Side-chain changes in a minibinder against acyl carrier protein

The target is an acyl carrier protein from Hyellaceae. Its binding site is a mostly helical surface where hydrophobic side chains lie among acidic ones. All structures and binding effects described here are inferred by computation, not measured.

Target sequence: MVSETVGNIVSNCLDIEPEHVTPTANLANDLGMDSLSWQELLITLEERFAIQISDEIAGTLVTVQELIERVVLIIQAKNKQSLQLQL

Starting binder sequence: SIRELIKSIKELRENMPEMPKEEIREAFREMREVIEEYKEKNPRVAAVLFEELERIEDVVERRQ

The 64-residue binder initially uses its first and third helices to cover a target helix bearing Leu36, Gln39, Glu40 and Ile43, and also reaches the target's Cys13, Asp34 and Asp55. Each variant is made from, and compared with, the best design so far, called the parent.

With R3L in place, the binder appears in the prediction to outbind its parent, the starting design. Arg3, in the binder's first helix, lies against target Ile43 and Thr44 and forms a salt bridge with Glu47. Leucine gives up that bridge and rests on target Glu40 and Ile43, which may suit a compact nonpolar neighbor. Binder Lys10 loses its hydrogen bond to target Ser37, and binder Glu52 loosens from target Leu36. R3L is carried forward.

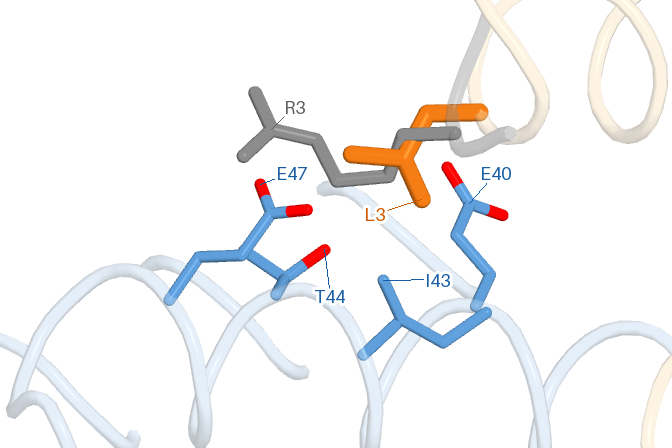
The R3L change, with the old side chain in gray, the new one in orange, and target Glu40, Ile43, Thr44 and Glu47 in blue. Throughout, dashed lines are the polar contacts of just the one model drawn; the text follows the consensus of the predictions, so the two can differ.

The variant with L49Y, E52L and R55I is predicted to associate far less readily than the parent. All three positions are in the third helix and originally only graze target Leu36 or Ser35. The variant cannot be placed reliably on the target, so its contacts offer no explanation, and the changes are dropped.

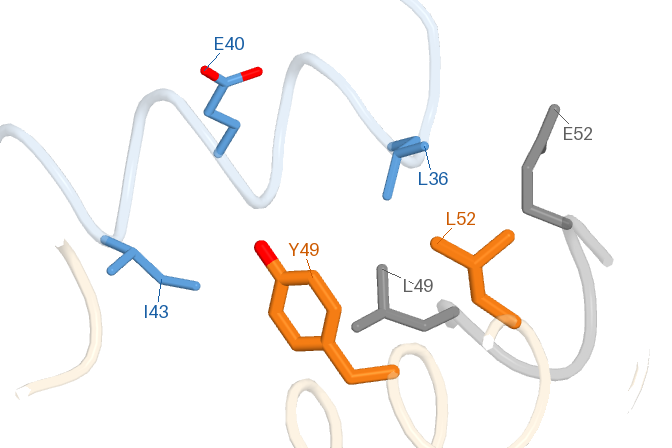
L49Y and E52L beside target Leu36, Glu40 and Ile43.

With L3V, R13L and R55L in place, predicted binding falls sharply. Valine keeps leucine's contacts with target Glu40 and Ile43, and binder position 55 has little contact to lose. Binder Leu13, however, cannot replace arginine's salt bridge to Asp34 in a target loop. That loss is a plausible contributor, though it is not isolated here. The parent stays.

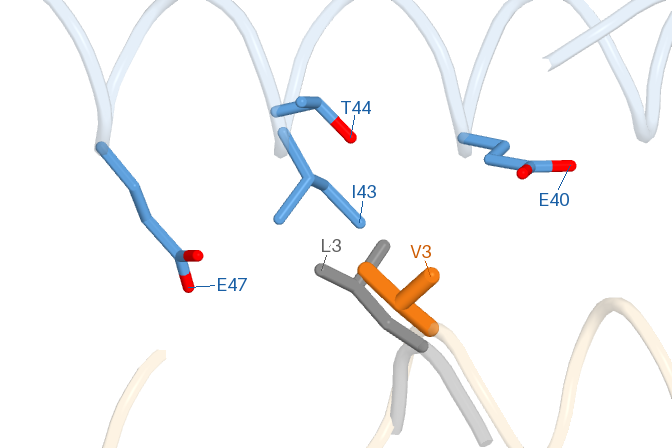
L3V beside target Glu40, Ile43, Thr44 and Glu47.

By the model's reckoning, the R44M variant is about as good a binder as the parent. Arg44, in the third helix, makes a hydrogen bond to target Gln39 and a salt bridge to target Asp55, whereas methionine merely brushes Asp55. These polar links therefore seem to bring little net benefit. The change is not kept.

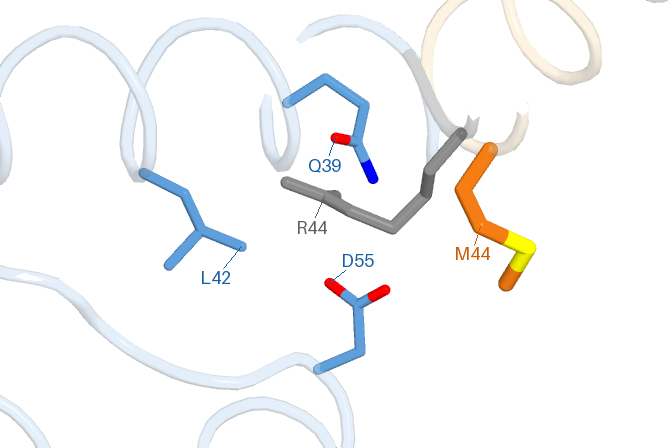
R44M beside target Gln39, Leu42 and Asp55.

With R44Y and E52R in place, the binder is expected to underperform the parent by a wide margin. An aromatic ring replaces the partner of target Asp55, and a charge is reversed near target Leu36. No dependable bound arrangement emerges to show which matters more, and both are discarded.

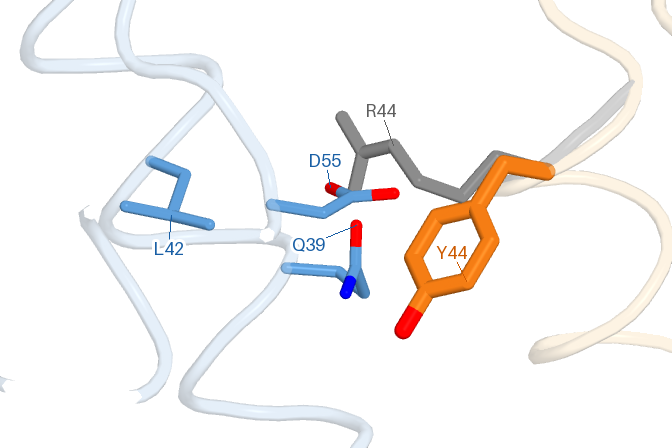
R44Y, with the variant laid onto the parent's pose, beside target Gln39, Leu42 and Asp55.

The variant with K7R and E52D is computed to associate less readily than the parent. In the first helix, Arg7 turns a glancing contact with target Glu40 into a salt bridge, and binder Lys10 regains its hydrogen bond to target Ser37. Binder Asp52, like the glutamate before it, hardly reaches target Leu36. These contacts do not explain the decline, and the pair is set aside.

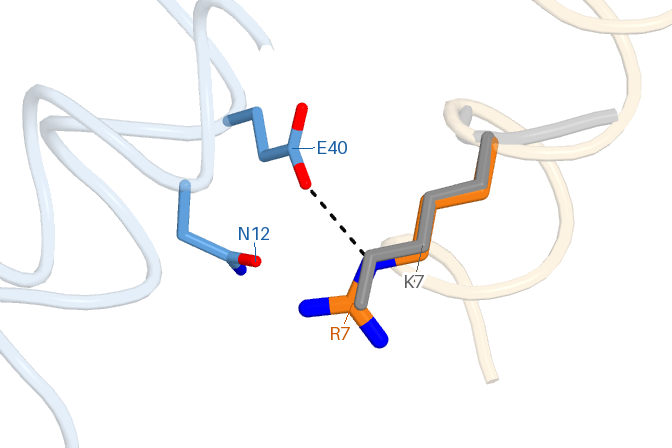
K7R beside target Asn12 and Glu40.

With I2M and L49K in place, modelled binding drops steeply, and the binder's position becomes uncertain. In the parent, binder Ile2 and Leu49 only skim target Ile43 and Leu36, respectively. A charge at position 49 might disturb packing between the binder's own helices, but the two effects cannot be separated. Neither change is retained.

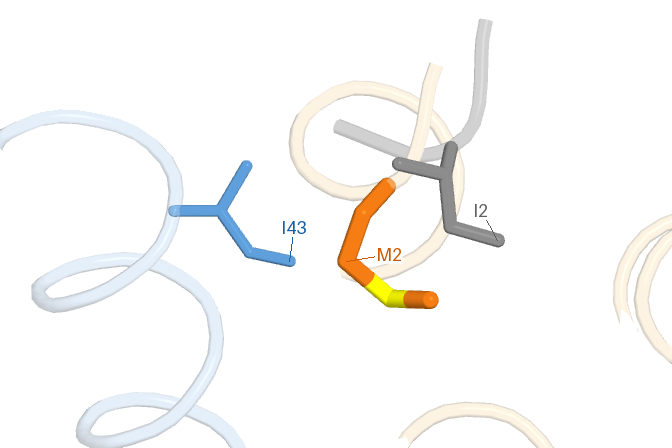
I2M, with the variant laid onto the parent's pose, beside target Ile43.

By the model's reckoning, the I9M variant binds about as well as the parent. Methionine lies against target Leu36 just as isoleucine does, suggesting that this first-helix position accepts more than one nonpolar shape. Binder Glu52 gains contacts with target Ser35 and Leu36 without evident benefit, and the binder keeps Ile9.

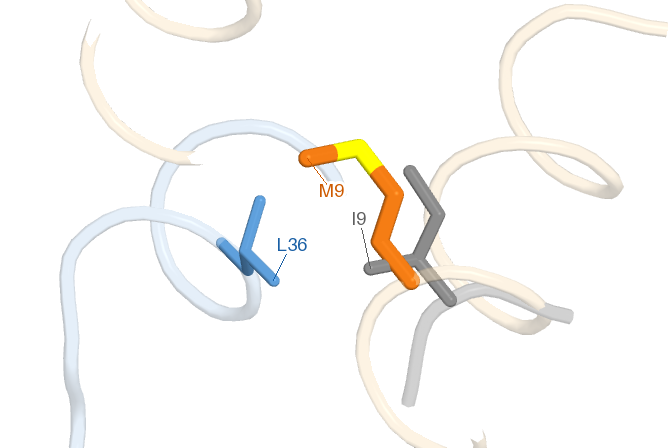
I9M beside target Leu36.

With E40D in place, the binder is predicted to roughly match the parent. This is the binder's own Glu40, in the second helix, and neither it nor the shorter aspartate has a lasting contact with the target. The parent is unchanged.

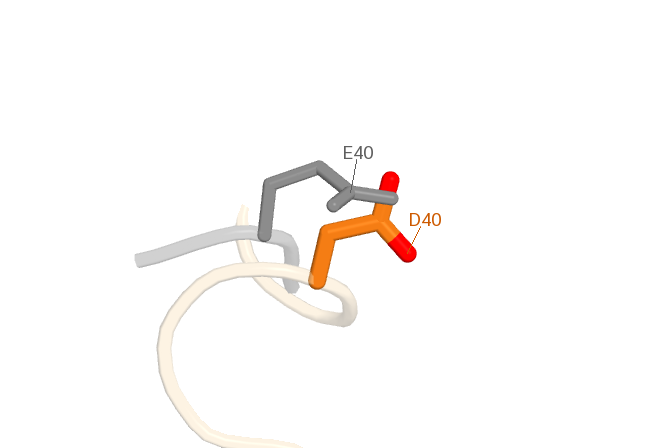
E40D in the binder, with no target residue close enough to be drawn.

The E23R variant is predicted to associate about as readily as the parent. This second-helix position stays clear of the target with either side chain, which probably explains why reversing its charge matters so little. The change is not adopted.

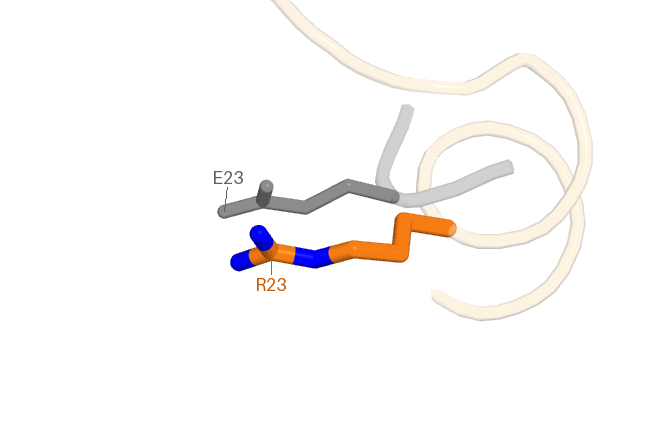
E23R in the binder, with no target residue close enough to be drawn.

With K10L and V48T in place, computed binding falls. Lys10, in the first helix, donates a hydrogen bond to the backbone of target Cys13, lies along Leu36 and pairs with Glu40. Leucine preserves only the Leu36 contact. Binder Thr48 keeps valine's contacts with target Ser35 and Gln39 but brings a hydroxyl into them. Either change could be costly, and both are dropped.

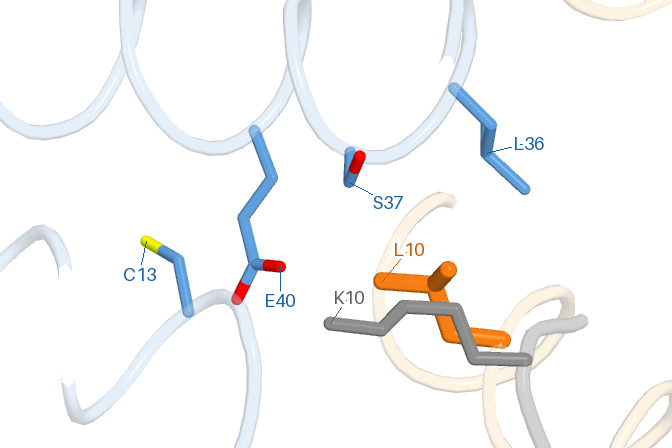
K10L beside target Cys13, Leu36, Ser37 and Glu40.

By the model's reckoning, the variant with K7D, I9V and K10Q is a much weaker binder than the parent. Binder Val9 and Gln10 still meet target Leu36, now joined by binder Leu49, but the links to target Cys13 and Glu40 are gone. Binder Asp7 makes no consistent contact. Removing two positive charges and adding a negative one probably suits this acidic surface poorly. The parent stays.

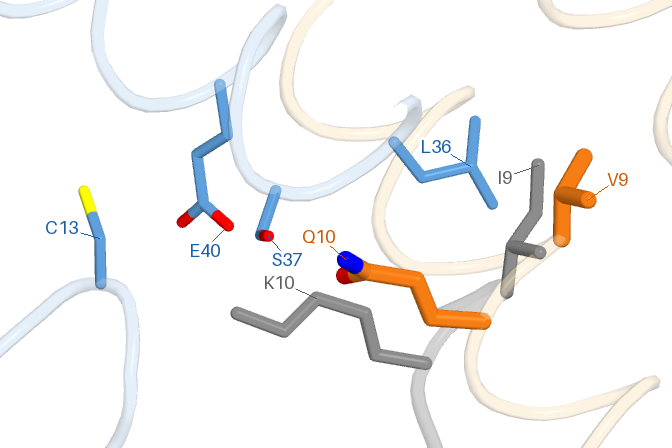
K10Q and I9V beside target Cys13, Leu36, Ser37 and Glu40.

With L3V, K10M and R44N in place, the modelled binder appears to underperform the parent. Binder Val3 keeps the same neighbors, and Asn44 holds target Asp55 by a hydrogen bond instead of a salt bridge. Binder Met10 rests on target Leu36 and Ser37 but lacks lysine's charged tip. That may be the main cost, even though binder Lys7 takes over the pairing with target Glu40. None of the changes is kept.

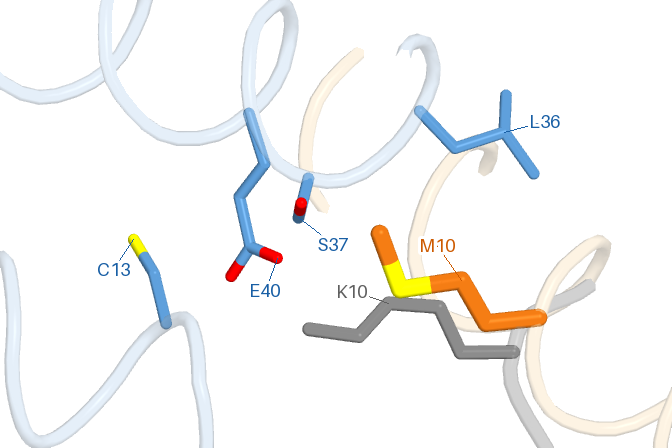
K10M beside target Cys13, Leu36, Ser37 and Glu40.

The variant with L3F, K7Q and R13Q is expected to associate far less readily than the parent. It puts a bulky ring at the position facing target Ile43 and removes two positive charges, including the partner of target Asp34. The computed complex is too uncertain to distinguish crowding from lost attraction, and the variant is discarded.

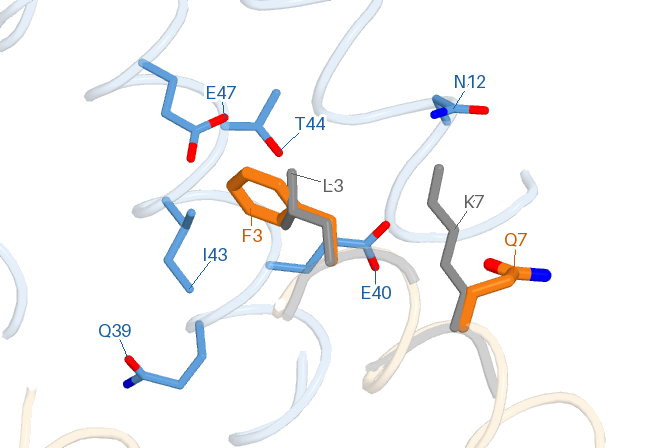
L3F and K7Q, with the variant laid onto the parent's pose, near target Gln39, Glu40, Ile43 and Thr44.

With R44L in place, predicted binding stays about level. Leucine leans against target Asp55 but can form neither the salt bridge nor the hydrogen bond to target Gln39. As with methionine, the charge at this position seems dispensable. The parent is retained.

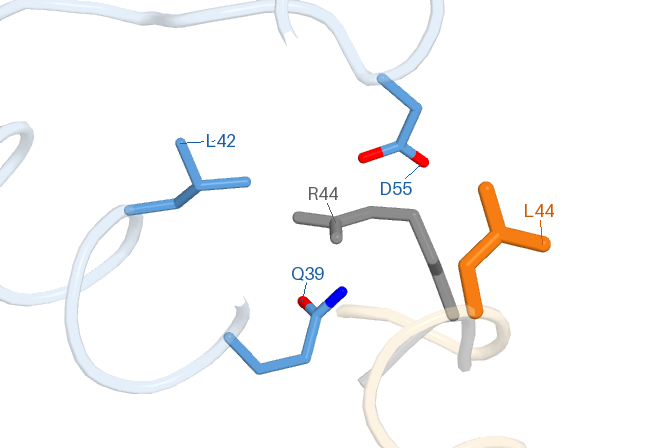
R44L beside target Gln39, Leu42 and Asp55.

By the model's reckoning, R13Q alone gives a weaker binder than the parent. The shorter, neutral glutamine loses the salt bridge to target Asp34 and only grazes Leu36. Binder Val48 also slips from target Ser35, and new hydrogen bonds to target Ser35 and Ser37 do not compensate. This single change supports a role for the Asp34 bridge, and the binder keeps Arg13.

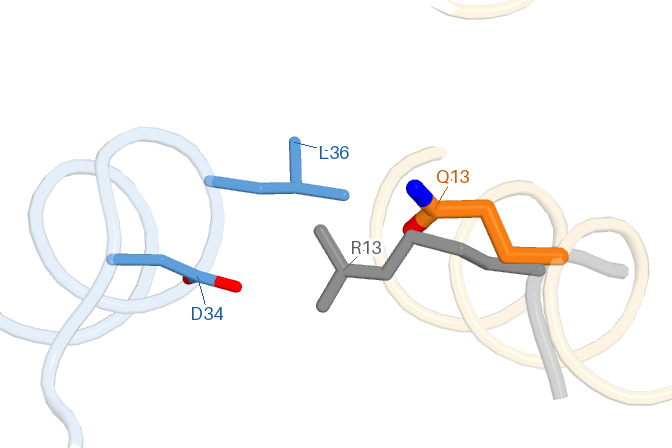
R13Q beside target Asp34 and Leu36.

With K10E in place, the binder is predicted to fall far short of the parent and has no well-defined place on the target. Glutamate cannot donate lysine's hydrogen bond to the backbone of target Cys13, and it would face the like charge of target Glu40. Repulsion probably adds to the cost of the lost bonds. The binder keeps Lys10.

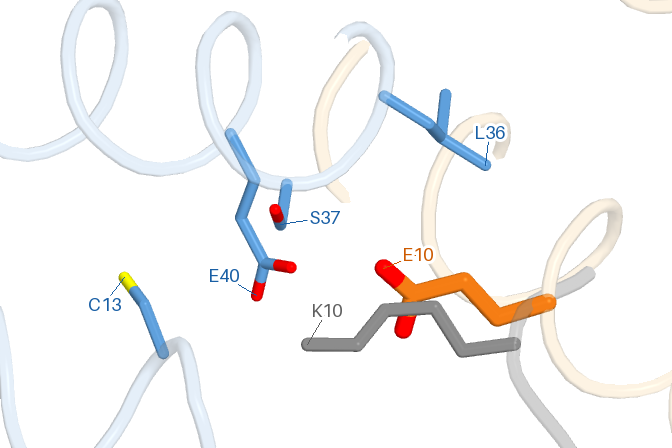
K10E beside target Cys13, Leu36, Ser37 and Glu40.

The variant with K7R, I35A and V45A is computed to associate more readily than the parent. Binder Arg7 again pairs with target Glu40, while position 35, in the second helix, stays off the interface. In the third helix, Ala45 only brushes target Gln39 and Ile43, where valine sat against Ile43. The smaller residue may let the helix settle differently, since binder Arg44 now lies against target Gln39 and bridges to Glu46. Binder Lys10 also regains its bond to target Ser37. No one change can be credited, and all three are carried forward.

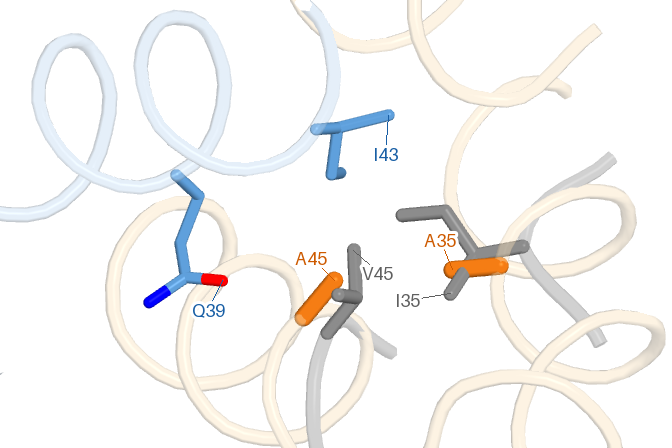
V45A and I35A, shown with target Gln39 and Ile43.

With R44T and L49I in place, predicted binding rises. In the new parent, binder Arg44 reaches target Gln39, Leu42, Glu46, Asp55 and the backbone of Ile53. Threonine keeps only Asp55, touching it and forming a hydrogen bond, while binder Ala45 settles against target Gln39. Binder Ile49, like leucine, scarcely meets target Leu36. A short hydroxyl side chain may cost less to hold in place than a flexible arginine, but the gain could also come from L49I. Both changes are kept.

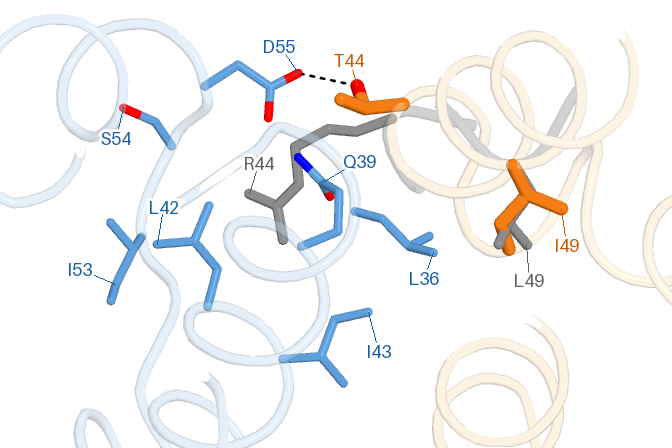
R44T and L49I among target Leu36, Gln39, Leu42, Ile43, Ile53, Ser54 and Asp55.

The best design overall thus carries R3L, K7R, I35A, R44T, V45A and L49I. It is predicted to bind far better than the starting design, and its interface is modelled with confidence.

Final binder sequence: SILELIRSIKELRENMPEMPKEEIREAFREMREVAEEYKEKNPTAAAVIFEELERIEDVVERRQ

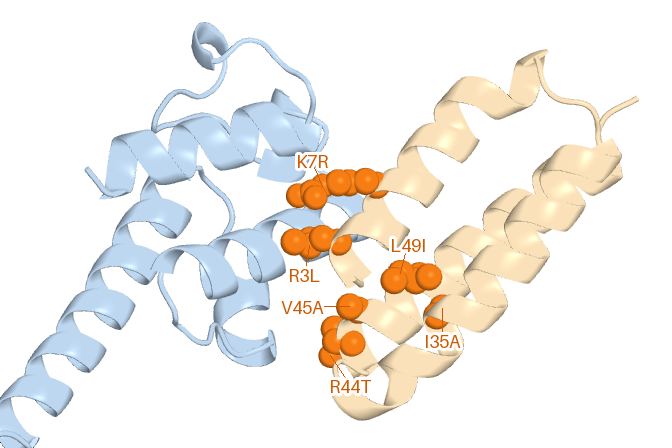
The whole final complex, with the target in pale blue, the binder in pale orange, and side chains that differ from the start as orange spheres.

Against this target, the predictions favor an aliphatic patch edged with positive charge. Binder Ile2 and Leu3 cover target Ile43, while binder Ile6, Ile9 and Val48 surround target Leu36. Among the charges, the best supported are binder Lys10, linked to target Cys13 and Glu40, and binder Arg13, paired with target Asp34. Binder Arg7 adds a bridge to target Glu40, although it occurs in both a better and a worse variant. In the third helix, the favored design sets small residues, Thr44 and Ala45, against target Asp55 and Gln39, each tested only alongside other changes.

The predictions argue against neutralizing binder Lys10 or Arg13, and especially against an acid at position 10. Aromatic residues at binder positions 3, 44 and 49, lysine at 49 and replacements of Glu52 appear only in poorer variants, but always with other changes, so those warnings are less certain.